Designing an antibody against a ribbon-helix-helix protein

A surface that mixes charged side chains, nonpolar patches and exposed backbone poses a chemical problem: covering it displaces water, and every polar group that becomes buried needs a new partner. Our site, built from a strand, helices and connecting loops, is such a surface. It belongs to a ribbon-helix-helix domain-containing protein from Sphingomonadales, and the binder is an antibody Fv.

Target sequence: MSEVPVSGASGPDAASPFGPPVKRSVTIAGHQTAISLEPIFWAALRVEAVRQELPINALIARIDLDRMSADPAPNLASAIRCWLFDRQAAASDKNYSQ

Starting design: VH: EVTLKESGPALVKPTQTLTLTCTFSGFSLSTWDMGVGWIRQPPGKALEWLANILDDDIKVYNPSLKNRLTISKDTSKNQVVLTMTNMDPVDTATYYCARIDGVDFDVWGQGTMVTVSS VL: DIQMTQSPSSLSASVGDRVTITCLASEDILGFLAWYQQKPGKAPKLLIYAHSFLQSGVPSRFSGSGSGTDYTLTISSLQPEDFATYYCQQNLKYPYTFGGGTKVEIK

A model of the two together, with the target as the first chain:
Amino acid sequence: MSEVPVSGASGPDAASPFGPPVKRSVTIAGHQTAISLEPIFWAALRVEAVRQELPINALIARIDLDRMSADPAPNLASAIRCWLFDRQAAASDKNYSQ
Amino acid sequence: EVTLKESGPALVKPTQTLTLTCTFSGFSLSTWDMGVGWIRQPPGKALEWLANILDDDIKVYNPSLKNRLTISKDTSKNQVVLTMTNMDPVDTATYYCARIDGVDFDVWGQGTMVTVSS
Amino acid sequence: DIQMTQSPSSLSASVGDRVTITCLASEDILGFLAWYQQKPGKAPKLLIYAHSFLQSGVPSRFSGSGSGTDYTLTISSLQPEDFATYYCQQNLKYPYTFGGGTKVEIK
Repeated sequence: MSEVPVSGASGPDAASPFGPPVKRSVTIAGHQTAISLEPIFWAALRVEAVRQELPINALIARIDLDRMSADPAPNLASAIRCWLFDRQAAASDKNYSQ
Repeated sequence: EVTLKESGPALVKPTQTLTLTCTFSGFSLSTWDMGVGWIRQPPGKALEWLANILDDDIKVYNPSLKNRLTISKDTSKNQVVLTMTNMDPVDTATYYCARIDGVDFDVWGQGTMVTVSS
Repeated sequence: DIQMTQSPSSLSASVGDRVTITCLASEDILGFLAWYQQKPGKAPKLLIYAHSFLQSGVPSRFSGSGSGTDYTLTISSLQPEDFATYYCQQNLKYPYTFGGGTKVEIK
């Protein structure tokens, strides 16, 4: 195989909702924090950051503060996933045509 | 070593469109949490943020100038381009491009002075 | 928009003096504050990020502190190369906004 551009078995899937977690370093309040999230959650965070007119770092920092008020406090990745799900539910319309 | 350099005209007439190019090296806009921003400074005055372009092509503009600004990138050339329409003498300033690492402007170009006059 | 009020607008100091510059945000910025140094005819240089963290290569005489809306930059012993204009900037939310600057001059 010299230059065939496709490997059909694996498929390209940067757009796939089922991709494995991606670990990224995010600076929050001067500290680098490693966060592992599936690509769909990273994409959802970026969309929500744009909607709120915040850098993604600032949005994650707010979620980090919010999770610390819970008892027990979930880890940050779990808090982010829950927060994003709650935002979708609060939008009152599960149809993504909006 | 990370470097950025602004290029474009030193003199622009009122109503014309300004096009500035930021050519950079030592980093990639494909890298997570990287970006390029534009900031200007009128002579003797404070800094004013203009626009950011981020690693996933998210573009953010200062709302006071939003209808006048367009930012784009060419990652293959390591360039970011800013256009600003309907230039006015009050837009006379030094224009800087700077790398964004996370949220901070950690490395700046030398700046280019743009004068807007008849 | 978050307004950044910087004080004083200028000050005169001698080599060896302790210098404090303050920056007041119109709302809580959660420590999302940077400090820049700018010398005449030069681009700004990042000194402090996240209100208190020293950028690589910046001398330890520079320090940042504060929380909420109130932030300070301190130069513990002013050196000849520190005579410059200093700017604070919030990066919590867009639009990013800068303080008006503090010019530190030789007394």

All structures and outcomes here are computed predictions, not laboratory measurements. HC and LC mark the binder's heavy and light chains, and residues without either label belong to the target. Numbering is sequential along each chain and follows no antibody scheme. Each candidate is made from, and compared with, the reference, meaning the best design so far.

We begin with LC Y94I in CDR-L3. The tyrosine lies against target loop residues E53, L54 and P55, and its backbone hydrogen-bonds to that of E53. Against the reference, this candidate loses heavily on predicted affinity and is set aside. No reliable bound structure emerges, so we can only infer that a short, branched side chain cannot cover the loop as a ring does.

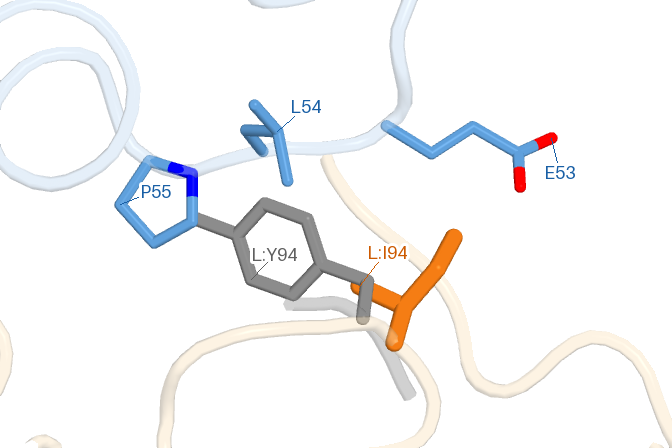
LC Y94I laid onto the reference pose beside E53, L54 and P55, with the old side chain gray, the new one orange and target residues blue. Each close-up shows one of several predicted models, with close polar atoms joined by dashes; only those that persist from model to model count as bonds in the text.

LC F32N changes a CDR-L1 phenylalanine that rests on target helix residues N57, A58 and A61. Carrying it, the binder is predicted to bind far worse than the reference, so the phenylalanine stays. The complex cannot be modelled with confidence, but a small polar amide is probably a poor cover for two alanine methyl groups.

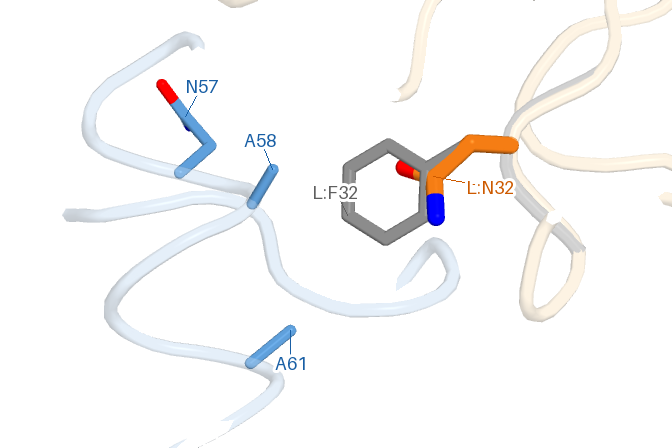
LC F32N laid onto the reference pose, with target N57, A58 and A61.

HC G102Q adds a side chain in CDR-H3, where the glycine only grazes target N57. Affinity is estimated to be higher than that of the reference, and the mutation is carried forward. The glutamine hydrogen-bonds to the backbone of S25 and T27, and both touches and hydrogen-bonds to N57. Elsewhere, HC D33 gains a salt bridge with R46, and LC F32 reaches I28. The likely benefit is that an amide, both donor and acceptor, satisfies polar groups on the target's strand.

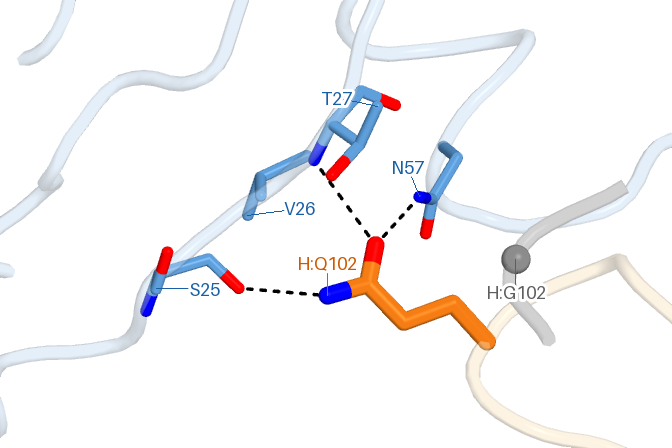
HC G102Q with target S25, V26, T27 and N57.

HC D57A removes a charge from a CDR-H2 position with no lasting target contact. With it, the binder is expected to hold the target about as firmly, and the reference stands. The alanine makes no lasting contact either. The salt bridge from HC D33 to R46 disappears, which suggests that this pairing contributes little.

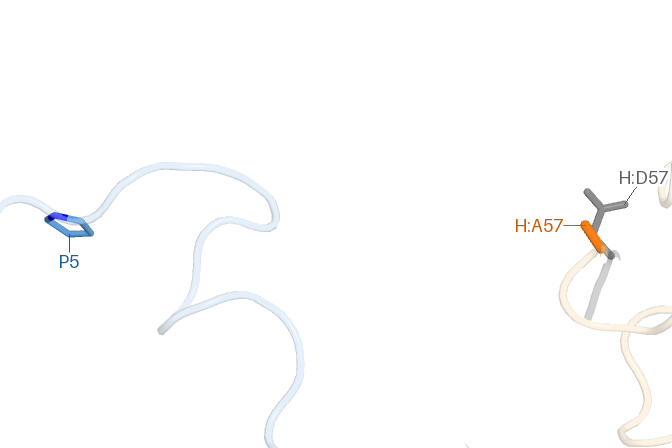
HC D57A with target P5.

HC V60N + LC Y94M alters a CDR-H2 valine without a steady target partner, along with the tyrosine on E53, L54 and P55. With both in place, the binder is predicted to bind much more loosely, and neither is kept. Its placement on the target is uncertain. Flexible methionine may be a poor substitute for a flat ring, although the two mutations cannot be judged separately.

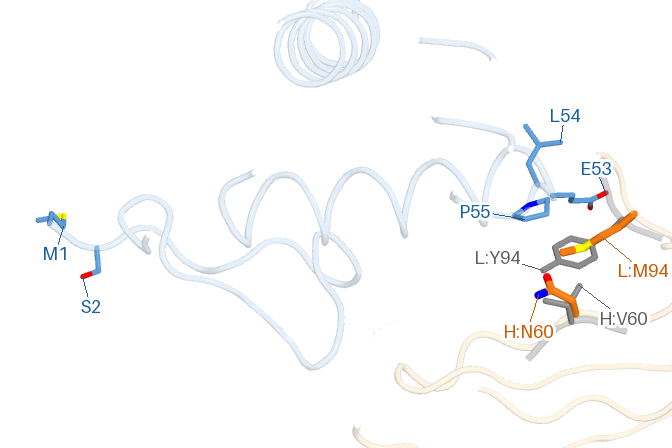
HC V60N + LC Y94M with target M1, S2, E53, L54 and P55.

HC I58Q replaces a CDR-H2 isoleucine that leans on target helix residues R46 and V50. The candidate roughly ties on predicted affinity, leaving the reference unchanged. Of those partners, glutamine retains V50, perhaps because its methylene groups supply enough nonpolar surface. The backbone hydrogen bond between LC Y94 and E53 also lapses, at no evident cost.

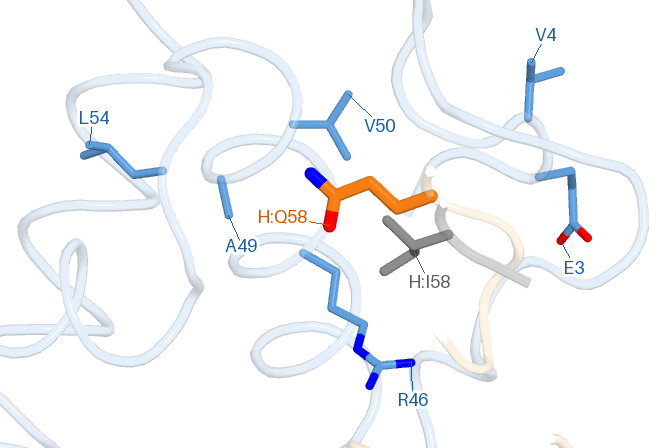
HC I58Q with target residues including R46, A49, V50 and L54.

HC I58A + LC Y94P shortens the isoleucine on R46 and V50 and replaces the tyrosine on the E53 to P55 loop. Carrying this pair, the binder is computed to bind far worse than the reference, which we retain. There is no trustworthy structure to inspect. Both mutations remove packing surface, and proline also restricts the backbone, so either or both could be responsible.

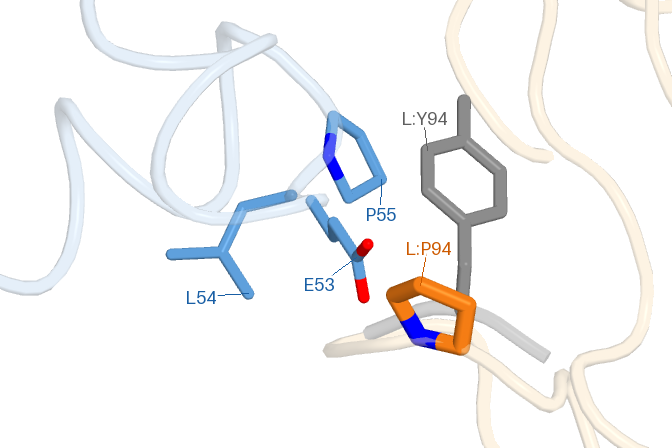
LC Y94P with target E53, L54 and P55.

LC Y94F removes only the hydroxyl from that same loop-covering tyrosine. Estimated affinity is close to that of the reference, so tyrosine remains. Phenylalanine preserves the packing against E53, L54 and P55 and the backbone hydrogen bond. Set beside the isoleucine result, this suggests that the aromatic ring matters and the hydroxyl is dispensable.

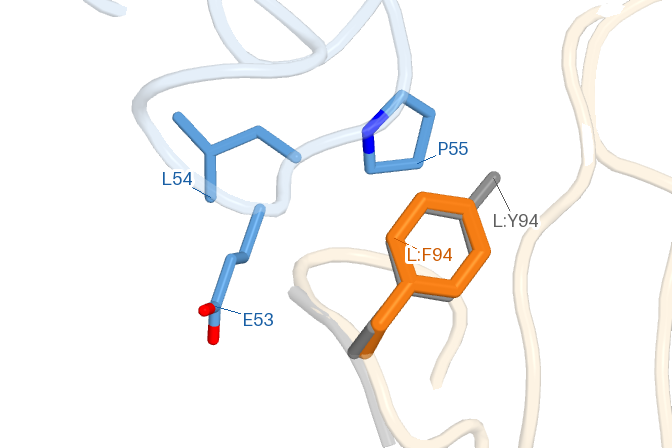
LC Y94F with target E53, L54 and P55.

LC F32S + LC Y49F changes the ring now touching I28, N57, A58 and A61, together with a framework tyrosine that just brushes target T27 and Q32. The binder is predicted to hold the target far less firmly, and the pair is dropped. No dependable binding arrangement appears. Losing the LC F32 ring is the likelier cause, given the asparagine result there, but LC Y49F is not tested alone.

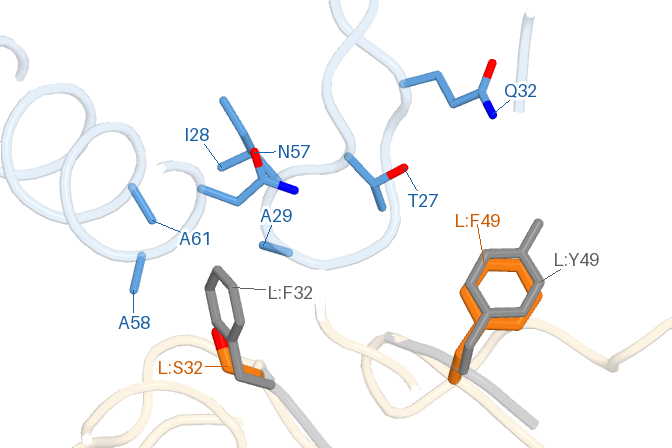
LC F32S + LC Y49F with target residues including T27, I28, Q32, N57, A58 and A61.

HC I58D + HC V60E puts acids in place of the isoleucine on R46 and V50 and the valine that lacks a steady contact. Once they are introduced, modelled binding is much looser, so the reference stands. The new contacts cannot be read reliably. With HC D55, HC D56 and HC D57 already in this loop, more negative charge may cause repulsion, and a carboxylate would be costly to bury against V50.

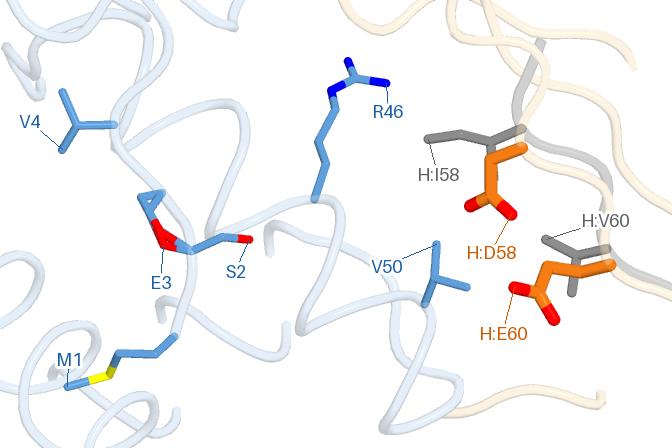
HC I58D + HC V60E with target residues including E3, V4, R46 and V50.

HC Y61F takes the hydroxyl from a CDR-H2 tyrosine that has no persistent contact with the target. Against the reference, it comes out about even on predicted affinity and is not kept. The phenylalanine likewise finds no partner, which probably explains the tie, although HC I58 loses its contact with R46.

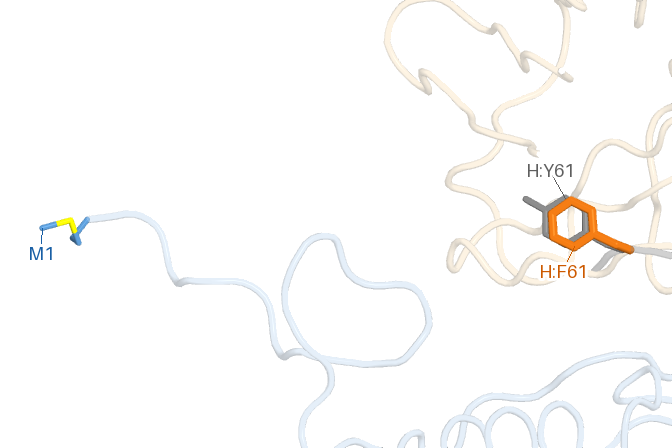
HC Y61F with target M1.

LC Y94D places a carboxylate where the tyrosine meets E53, L54 and P55. Carrying it, the binder is expected to bind far worse than the reference, and tyrosine again stays. No convincing complex is obtained. The missing ring is a plausible cause, as in the other nonaromatic replacements here, and repulsion from E53 may add to it.

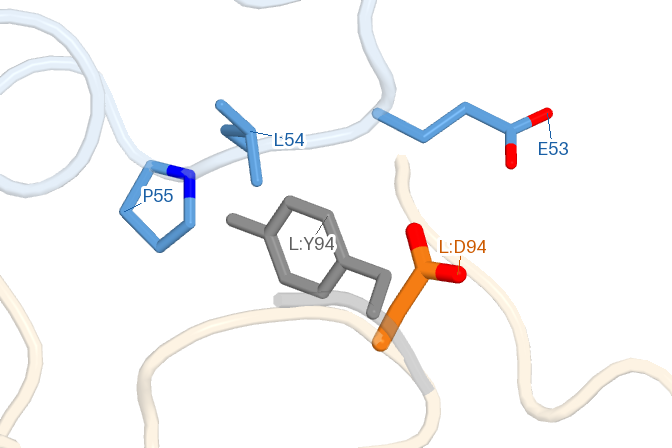
LC Y94D with target E53, L54 and P55.

LC L92F enlarges a CDR-L3 leucine that sits against target A58. Its affinity is estimated to exceed that of the reference, and this candidate takes over. The phenylalanine keeps A58 and extends to R62, while the salt bridge from HC D33 to R46 is lost. A broad ring can lie along an arginine side chain, so wider coverage of the helix probably accounts for the gain.

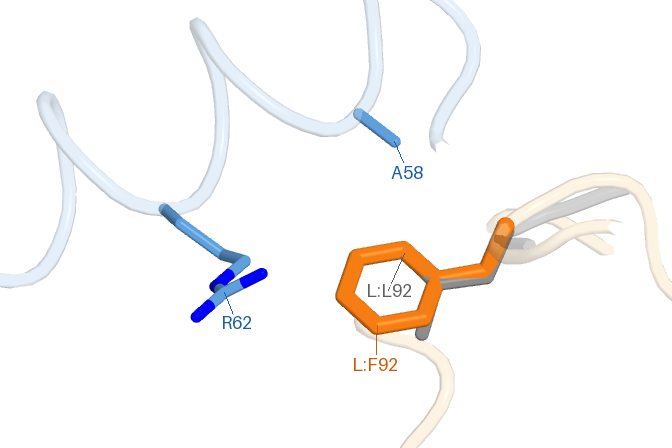
LC L92F with target A58 and R62.

HC W32D + HC Q102N changes the CDR-H1 tryptophan nestled against R24, W42 and R46, and the glutamine bonded to N57 and the backbone of S25 and T27. With this pair, the binder is predicted to hold the target less firmly, so neither is retained. The aspartate finds no steady partner, the asparagine bonds only to N57, and HC D55 loses its salt bridge with R46. Asparagine seems too short to reach the strand, but we cannot separate that effect from the lost tryptophan packing.

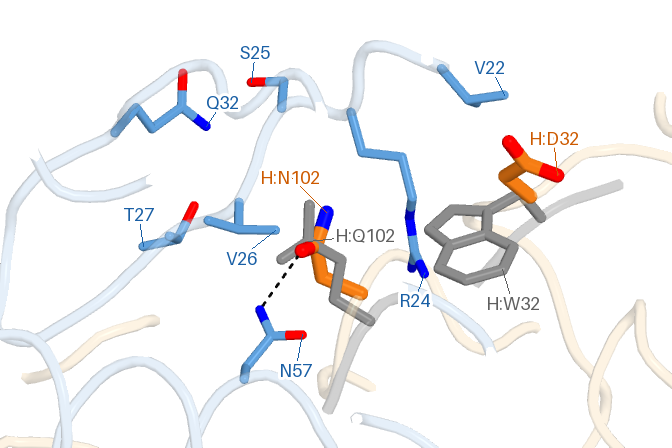
HC W32D + HC Q102N with target residues including R24, S25, T27 and N57.

HC D33L + LC F53N replaces a CDR-H1 aspartate that now only skims S25, R46 and I56, and a CDR-L2 phenylalanine lying on target G30 and H31. With both in place, the binder is predicted to bind more tightly, and this becomes the reference. The leucine packs against I56, and the asparagine hydrogen-bonds to the backbone of G30. HC W32 also regains a hydrogen bond to the S25 backbone, and LC A50 meets G30. Each new side chain plausibly suits its surroundings, one nonpolar and one polar, but neither can take the credit alone.

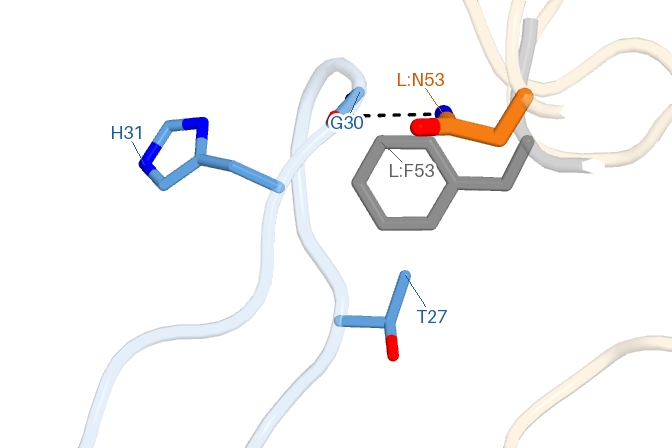
LC F53N with target T27, G30 and H31.

The best design overall carries HC D33L + HC G102Q + LC F53N + LC L92F. Its predicted binding is far better than that of the starting design, and its interface is modelled with confidence.

Final design: VH: EVTLKESGPALVKPTQTLTLTCTFSGFSLSTWLMGVGWIRQPPGKALEWLANILDDDIKVYNPSLKNRLTISKDTSKNQVVLTMTNMDPVDTATYYCARIDQVDFDVWGQGTMVTVSS VL: DIQMTQSPSSLSASVGDRVTITCLASEDILGFLAWYQQKPGKAPKLLIYAHSNLQSGVPSRFSGSGSGTDYTLTISSLQPEDFATYYCQQNFKYPYTFGGGTKVEIK

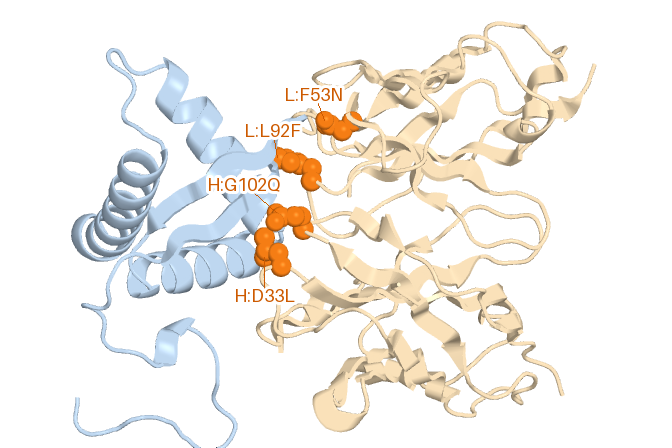
The whole final complex, with the target pale blue, the binder pale orange and side chains that differ from the start as orange spheres.

What does this target want from a binder? On the light chain, the predictions favor aromatic rings: LC F32 over I28, N57, A58 and A61, LC F92 over A58 and R62, and tyrosine or phenylalanine at LC 94 against the E53 to P55 loop. On the heavy chain, they favor glutamine at HC 102, long enough to link the target's strand backbone with N57. With support only from paired mutations, they also favor tryptophan at HC 32, leucine at HC 33 and asparagine at LC 53. HC D55 and HC D56 form modelled salt bridges with R46, though neither is varied here.

The predictions tolerate HC D57A, HC I58Q and HC Y61F without rewarding them. They argue against small polar residues at LC 32, nonaromatic residues at LC 94, shrinking HC W32 and HC Q102 together, and placing acids at both HC 58 and HC 60.